# Mutating a minibinder against a Phenylobacterium single-stranded DNA-binding protein

The target was the single-stranded DNA-binding protein of an unclassified Phenylobacterium, possibly just one domain of it.

Target sequence: MLTRGGHFQEVLVNRITLVGNVGGDAEIRTTSTGARVASFSVATNDGYRNSAGEWVDDPTWHRVVAFSEGLVEMLERNAKKGRTVALSGRMTYRKWRKDGEKTDRTQAEIVLDRNAEIEFHSPLAGED

Starting binder: GFSEEALERLLEIFEQFDGEDEAYVEREVRRLFNEAESVEELEKLLVAFVKEFIRRNGLSDDEAEELDYRVLEFILDLEEAENQ

Computed backbone of the complex, before any changes:
């Protein structure tokens, strides 16, 4: 949280850490001038046992984005469906409005900023 | 030619960082919208404006990075809409 005029009275942290599985290969979007954004999804599973003793999967899907040239290149090569990924990034929320609607929609995004960490793990033994 | 809805979305991005210069930001962004003849040209003009906005408002490195990302997303969304 910043005070008006940029005067900084508190040091606050915006950092989320996840370990999960890549939902699909990273997608690259490129502007006409060549600026690029990579995006992919990460699933985590908050599964639980219900009152009948049955296991219930409860996946949460997280959108991850990056725009620095080095990260985009790395993600293009490494963010492949099914891989395990450990990451830390900045949690953000972008607003957008579908044409004709009066209210904004919100999309949660984890941005791999300058302070981000990310590591992919090889597929399980026997996977290629 | 860009839509008023696109202008509003872009102005909302800048509003997240400093509200004192809203009239200035609206005038400049609207001027860029009227001047640009393509999304590519608008992107170039916006990149320059964003750099000046960062300097003028004293944004931290983290704030500047977030603003850059939001403007880039806006340009990508605008290009995608026009290619349909």
């Amino acid at each position: 949280m910043l005070t008006r005029g940029g005067h900084f009275q508190e040091v606050l942290v915006n950092r989320i850490t996840l370990v999960g599985n890549v939902g699909g290969d990273a997608e690259i979007r490129t502007t006409s001038t060549g600026a690029r954004v990579a995006s992919f999804s990460v699933a985590t599973n908050d599964g639980y046992r219900n009152s009948a003793g049955e296991w219930v999967d409860d996946p949460t899907w997280h959108r991850v984005v990056a725009f620095s040239e080095g990260l985009v290149e790395m993600l293009e090569r490494n963010a492949k469906k099914g891989r395990t990924v450990a990451l830390s990034g900045r949690m953000t929320y972008r607003k957008w409005r579908k044409d004709g609607e009066k209210t904004d929609r919100t999309q949660a995004e984890i941005v791999l900023d300058r302070n981000a960490e990310i590591e992919f793990h090889s597929p399980l033994a026997g996977e290629d | 030619g860009f839509s008023e809805e696109a202008l509003e979305r872009l102005l909302e991005i800048f509003e997240q960082f400093d509200g004192e210069d809203e009239a200035y930001v609206e005038r400049e962004v609207r001027r860029l919208f009227n001047e640009a003849e393509s999304v590519e040209e608008l992107e170039k003009l916006l990149v320059a404006f964003v750099k000046e906005f960062i300097r003028r408002n004293g944004l931290s490195d983290d704030e500047a990075e977030e603003l850059d990302y939001r403007v880039l997303e806006f340009i990508l969304d605008l290009e995608e809409a026009e290619n349909q």

All structures and outcomes here were computed from models of the binding interface, not measured.

## Step 1: D62V + E63R + E79K

D62V + E63R + E79K, all in the binder's fourth helix, was predicted to impair binding severely. Asp62 had formed a salt bridge with the target's Arg114, Glu79 had hydrogen-bonded to the target's Ser32, and Glu63 had no stable contact. The variant could not be placed reliably, so its new contacts were unknown. Trading three acids for a valine and two bases may have suited this arginine-rich site poorly, but no single mutation could be blamed.

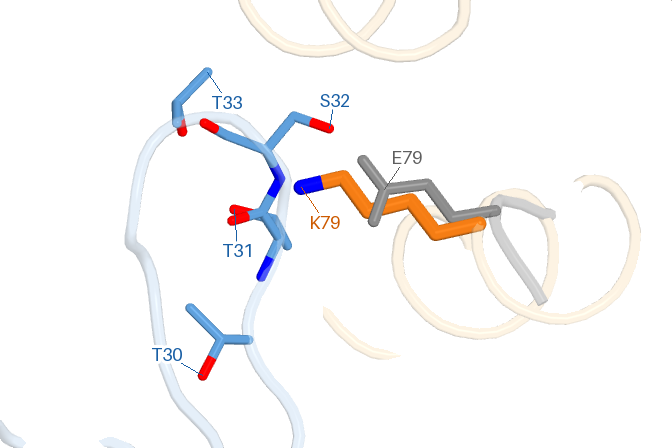
E79K near target residues Thr30 to Thr33, with the variant laid onto the earlier pose (old side chain gray, new one orange, target residues blue). Each close-up shows one of several predicted models, with close polar atoms joined by dashes; only those that persist from model to model count as bonds in the text.

## Step 2: R70I + L72Y + L76T

The calculation strongly disfavored R70I + L72Y + L76T. On the fourth helix, Arg70 had rested against the target's Arg94, Leu72 against its Ala35 and Val37, and Leu76 across its Arg29, Thr30, Thr31 and Val37. No trustworthy binding mode emerged for the variant. Tyrosine is bulkier than leucine and threonine smaller and more polar, so the fit of the two leucines against the target's strands may have been spoiled.

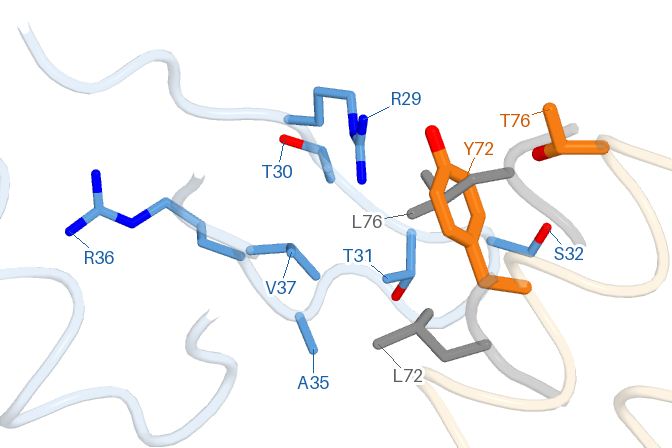
L72Y and L76T beside target residues including Arg29, Thr31, Ala35 and Val37.

## Step 3: E43D + D61I + E65K

With E43D + D61I + E65K, predicted binding was much weaker. Glu43, in the third helix, had hydrogen-bonded to the target's Thr31 and Thr33. In the fourth helix, Asp61 had leaned on the target's Arg114, and Glu65 had formed a salt bridge with it. The variant's position was too uncertain to read contacts from. A shorter reach at 43, a lost acid at 61 and a reversed charge at 65 were all plausible causes.

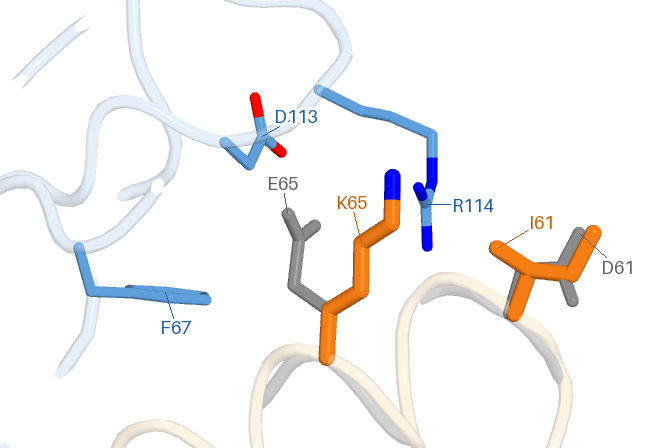
E65K and D61I near the target's Phe67, Asp113 and Arg114, with the variant laid onto the earlier pose.

## Step 4: L76E

L76E on its own was predicted to impair binding. Glu76 gained a salt bridge to the target's Arg29 but gave up the leucine's packing on Arg29, Thr30, Thr31 and Val37. The binder also shifted: its Glu43 lost the hydrogen bond to Thr31 and made one to Ser32, while its Glu5 paired with Arg97. The new ion pairs apparently did not make up for losing a well-fitted hydrophobic side chain, and the starting binder remained the working design.

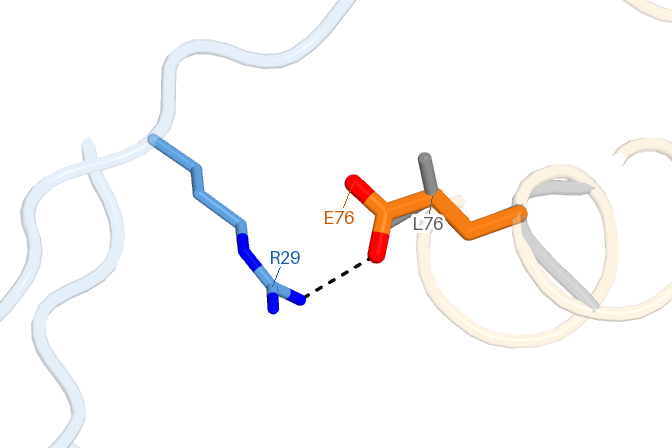
L76E and the target's Arg29, with the old binder laid onto the new pose.

## Step 5: E65S

E65S was heavily disfavored by the calculation. Besides its salt bridge, Glu65 had hydrogen-bonded to the backbone of the target's Arg114 and packed against Phe67 and Asp113, despite sharing the aspartate's charge. With serine there, the model found no dependable pose. This single mutation suggested that Glu65 anchored the helix to these target loops, a job for which serine has neither the length nor the charge.

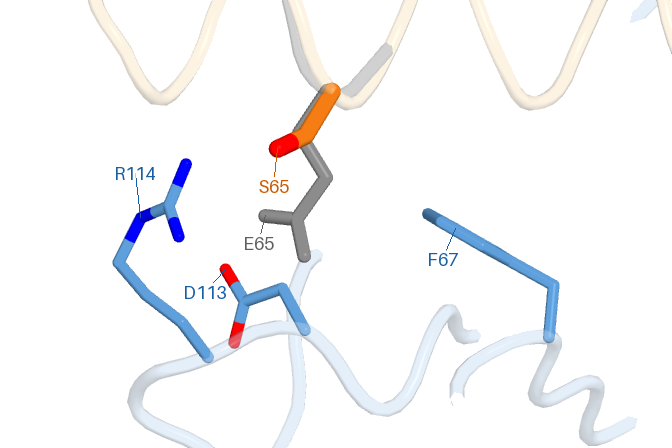
E65S near the target's Phe67, Asp113 and Arg114, with the variant laid onto the earlier pose.

## Step 6: E8Q

E8Q left predicted binding essentially unchanged. Glu8, in the first helix, had formed a salt bridge with the target's loop residue Arg97, whereas the neutral Gln8 made no lasting contact. That bridge seemed dispensable, as solvent-exposed ion pairs often are. The mutation was not kept.

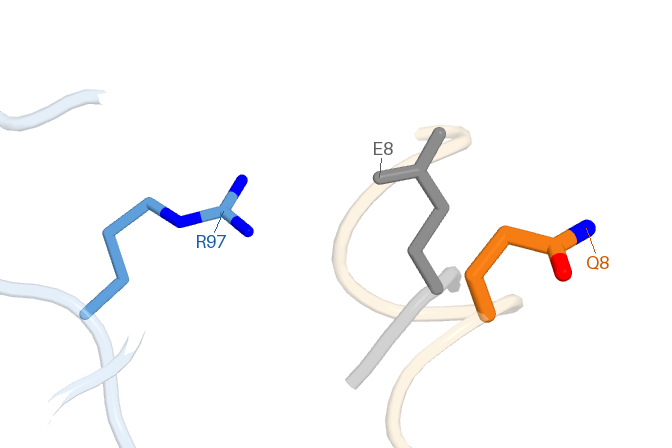
E8Q beside the target's Arg97.

## Step 7: F49L

The calculation was indifferent to F49L, in the third helix. Neither phenylalanine nor leucine touched the target consistently, so the smaller hydrophobic residue had no direct interaction to gain or lose. Elsewhere, the binder's Arg9 came near the like-charged Arg94 of the target. The working design kept Phe49.

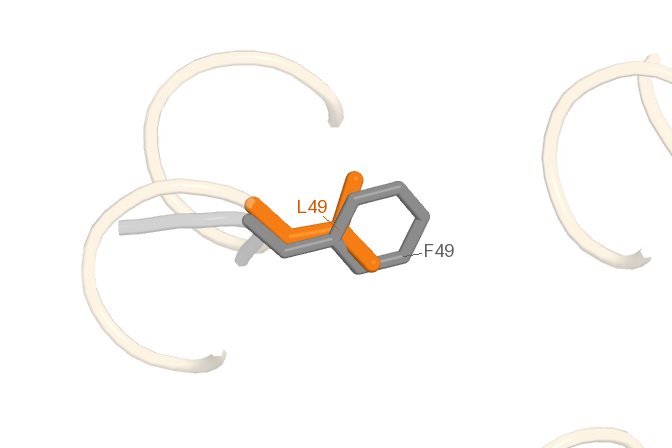
F49L, with no target residue close enough to be drawn.

## Step 8: E5V + E65Q + E73S

A large loss of binding was predicted for E5V + E65Q + E73S. Glu5, in the first helix, had sat near the target's like-charged Asp99, and Glu73, in the fourth, had formed a salt bridge with its Arg94. The variant had no credible pose. Glutamine keeps the length of Glu65 without its charge, so the result fitted a need for an acid there, although the other two mutations could also have contributed.

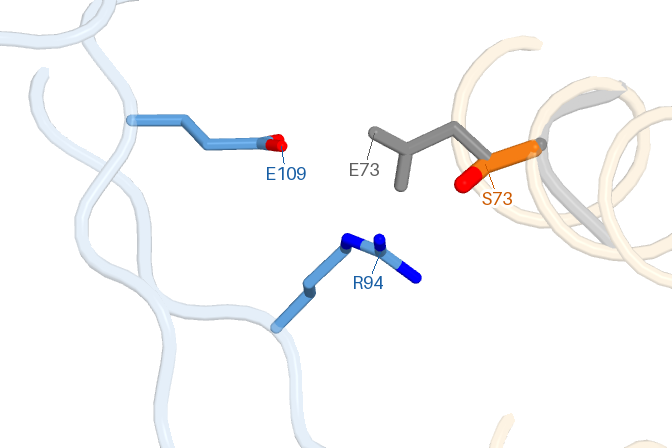
E73S near the target's Arg94 and Glu109, with the variant laid onto the earlier pose.

## Step 9: E40A + E79Q + A81E

E40A + E79Q + A81E was predicted to improve binding and became the working design. In the third helix, Glu40 had packed on the target's Ser32 and Thr33, which Ala40 only grazed. Gln79 kept the packing on Thr31 and the hydrogen bond to the Ser32 backbone, and added one to the backbone of Thr30. Position 81 made no regular contact before or after.

An amide can donate hydrogen bonds as well as accept them, which may suit this stretch of target backbone better than a carboxylate does. The three mutations were not separated, however, so Gln79 could not be given the credit.

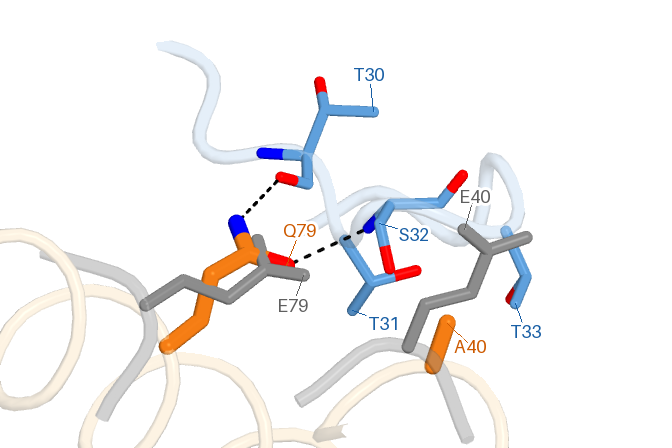
E79Q and E40A beside the target's Thr30, Thr31, Ser32 and Thr33.

## Step 10: E66M

The calculation favored E66M, and it was carried forward. Glu66, in the fourth helix, had formed a salt bridge with the target's strand residue Arg90, and Met66 packed against that arginine instead. The binder's Asp62 also lost its bridge to Arg114. Arginine has a hydrocarbon stem, and covering it with a flexible nonpolar side chain was perhaps worth more than pairing with its charge.

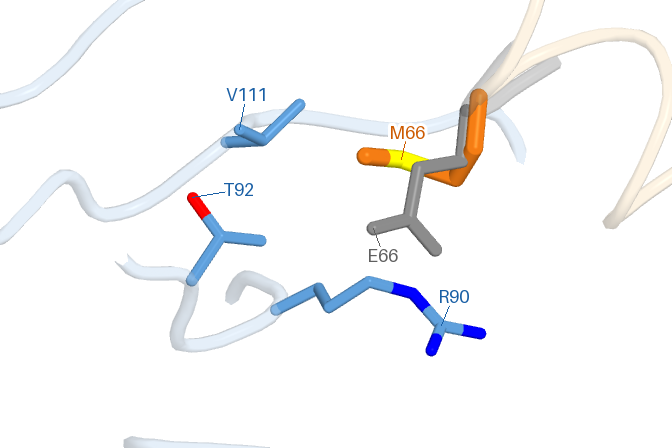
E66M beside the target's Arg90, Thr92 and Val111.

## Step 11: D68R

Predicted binding improved with D68R, which joined the working design. Neither Asp68 nor Arg68 held a contact with the target, so no direct interaction explained the gain. Along the same helix, Met66 added packing on the target's Thr92 and Arg70 settled against Arg94, while in the first helix Glu12 came near the target's like-charged Asp104. The effect may have been indirect, through how the fourth helix was seated.

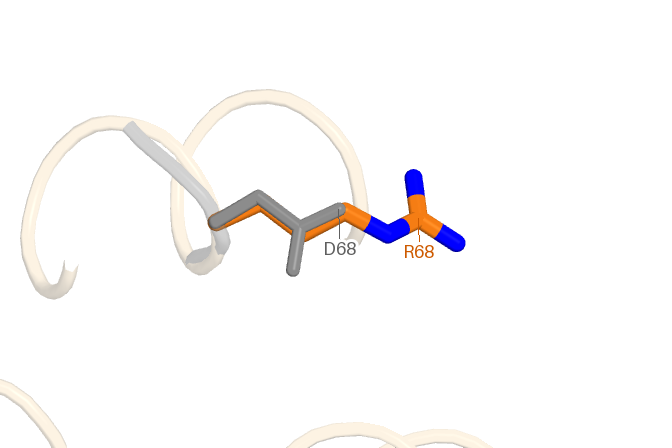
D68R, with no target residue close enough to be drawn.

## Step 12: A40H + D62E + L76F

A40H + D62E + L76F was predicted to impair binding sharply. His40 packed on the target's Ser32 and Thr33 and hydrogen-bonded to Ser32, while Glu62 packed on Arg114, all closer contacts than Ala40 and Asp62 had made. Phe76 touched the same target residues as the leucine had.

Elsewhere, the binder's Asp77 and Glu80 both lost their salt bridges to Arg29, and its Lys44 came away from Thr33. The larger side chains may have crowded out these neighboring interactions, though the responsible mutation was not isolated.

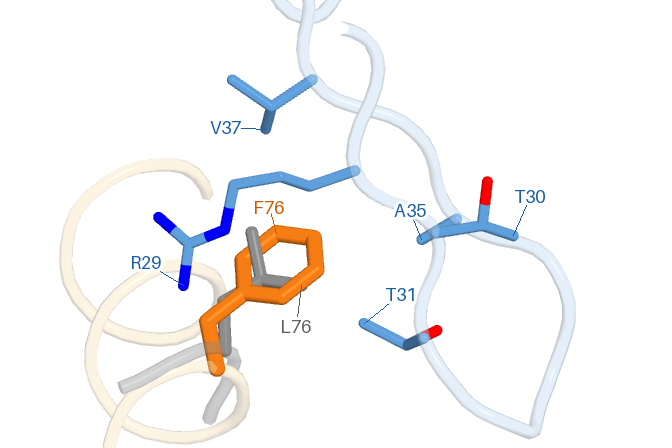
L76F among the target's Arg29, Thr30, Thr31, Ala35 and Val37.

## Step 13: E73M

E73M made no real difference to predicted binding and was not adopted. Glu73 had paired with the target's Arg94 but also sat near its like-charged Glu109. Met73 shed both charge interactions, kept the packing on Arg94 and reached Val37. The binder's Leu72 gained contact with Phe67, while Met66, Tyr69 and Arg70 lost packing on Thr92, Val37 and Arg94, respectively. Gains and losses apparently canceled.

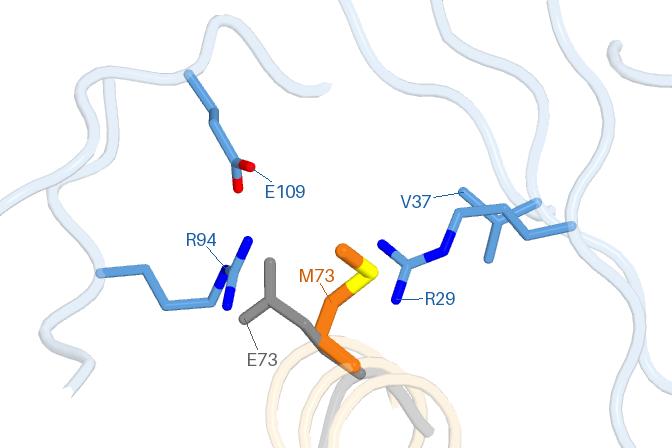
E73M among the target's Arg29, Val37, Arg94 and Glu109.

## Step 14: R9Q + E73M + L78Y

R9Q + E73M + L78Y was neither favored nor disfavored by the calculation. Arg9 had formed a salt bridge with the target's Asp104, hydrogen-bonded to the Lys95 backbone and packed on Trp96, while lying near the like-charged Arg97. Gln9 kept the Trp96 contact and instead packed on Arg97 and bonded to its backbone.

Met73 again touched Val37 and Arg94, position 78 stayed out of steady contact, and the binder's Tyr69 lost its packing on Val37 and Val65. This looked like another even trade, and the working design stayed as it was.

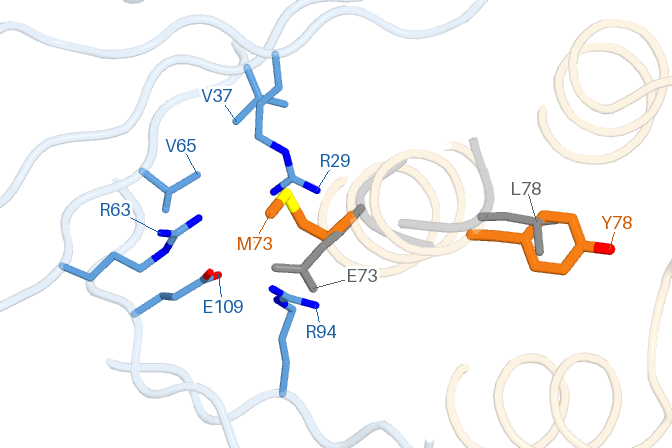
E73M and L78Y with nearby target residues including Val37, Val65, Arg94 and Glu109.

## Step 15: E5D

Predicted binding held steady with E5D, which was not kept. In the working design, Glu5 formed a salt bridge with the target's Arg97. The shorter Asp5 lost it and lay near the target's Asp99. As in step 6, an ion pair between the first helix and this loop seemed to count for little.

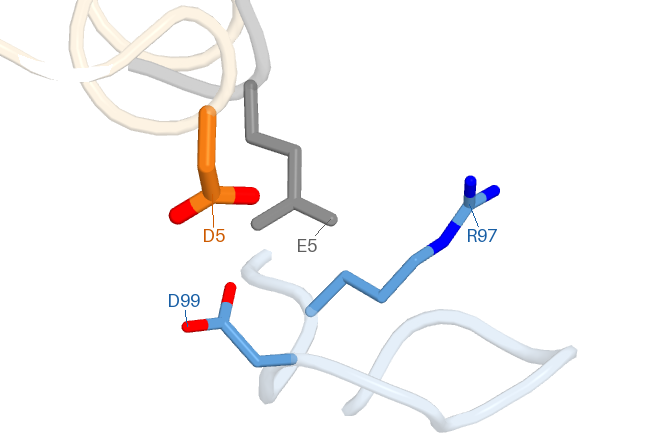
E5D near the target's Arg97 and Asp99.

## Step 16: M66R

M66R was disfavored by the calculation. Met66 had packed on the target's Arg90, Thr92 and Val111, whereas Arg66 touched only Arg90 and put a positive charge beside it. The binder's Arg70 and Leu72 also lost their packing on Arg94 and Ala35. Since methionine outperformed both glutamate and arginine, this spot probably preferred nonpolar packing to either charge.

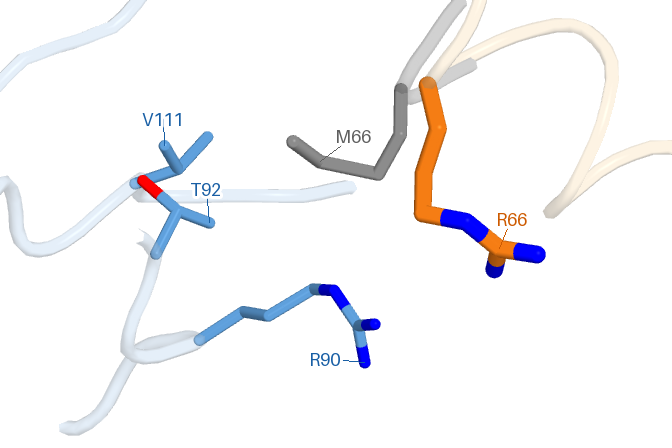
M66R beside the target's Arg90, Thr92 and Val111.

## The final design

The best design was the one reached in step 11, carrying E40A + E66M + D68R + E79Q + A81E. Its interface was modelled with confidence, and it was predicted to bind far better than the starting binder.

Final binder: GFSEEALERLLEIFEQFDGEDEAYVEREVRRLFNEAESVAELEKLLVAFVKEFIRRNGLSDDEAEMLRYRVLEFILDLQEEENQ

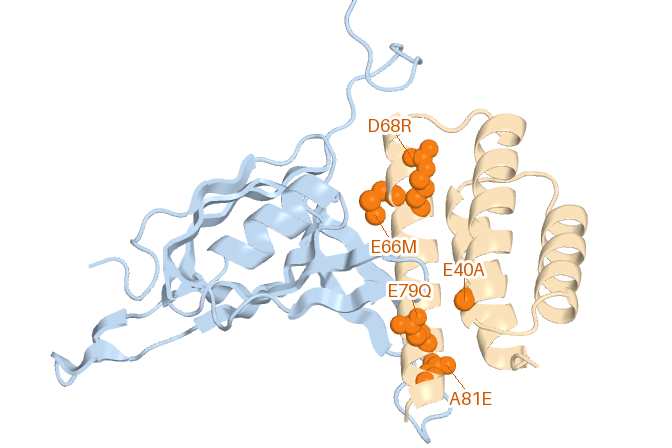
The whole final complex, with the target pale blue, the binder pale orange and the side chains that differ from the start as orange spheres.

## What the predictions favored against this target

The binder's fourth helix carried most of the modelled interface. The predictions favored glutamate at 65, against the target's Phe67 and Arg114, a flexible nonpolar residue at 66, over Arg90, Thr92 and Val111, and leucine at 76, across Arg29 to Thr31 and Val37. Tyr69 packed on Val37, Val65, Phe67 and Val111 and hydrogen-bonded to Glu109, while Asp77 and Glu80 paired with Arg29. These three were never mutated, so their importance was only inferred.

Gln79 and Ala40 suited the region around the target's Ser32, at least together with Glu81, and Arg68 was favored without a direct contact. Position 73 accepted either glutamate or methionine, and the first helix's individual salt bridges appeared optional.

The calculations argued against replacing Glu65 or Leu76, putting a charge at 66, or enlarging several interface side chains at once. Although this site was rich in arginine, an extra salt bridge was not favored where it displaced good nonpolar packing.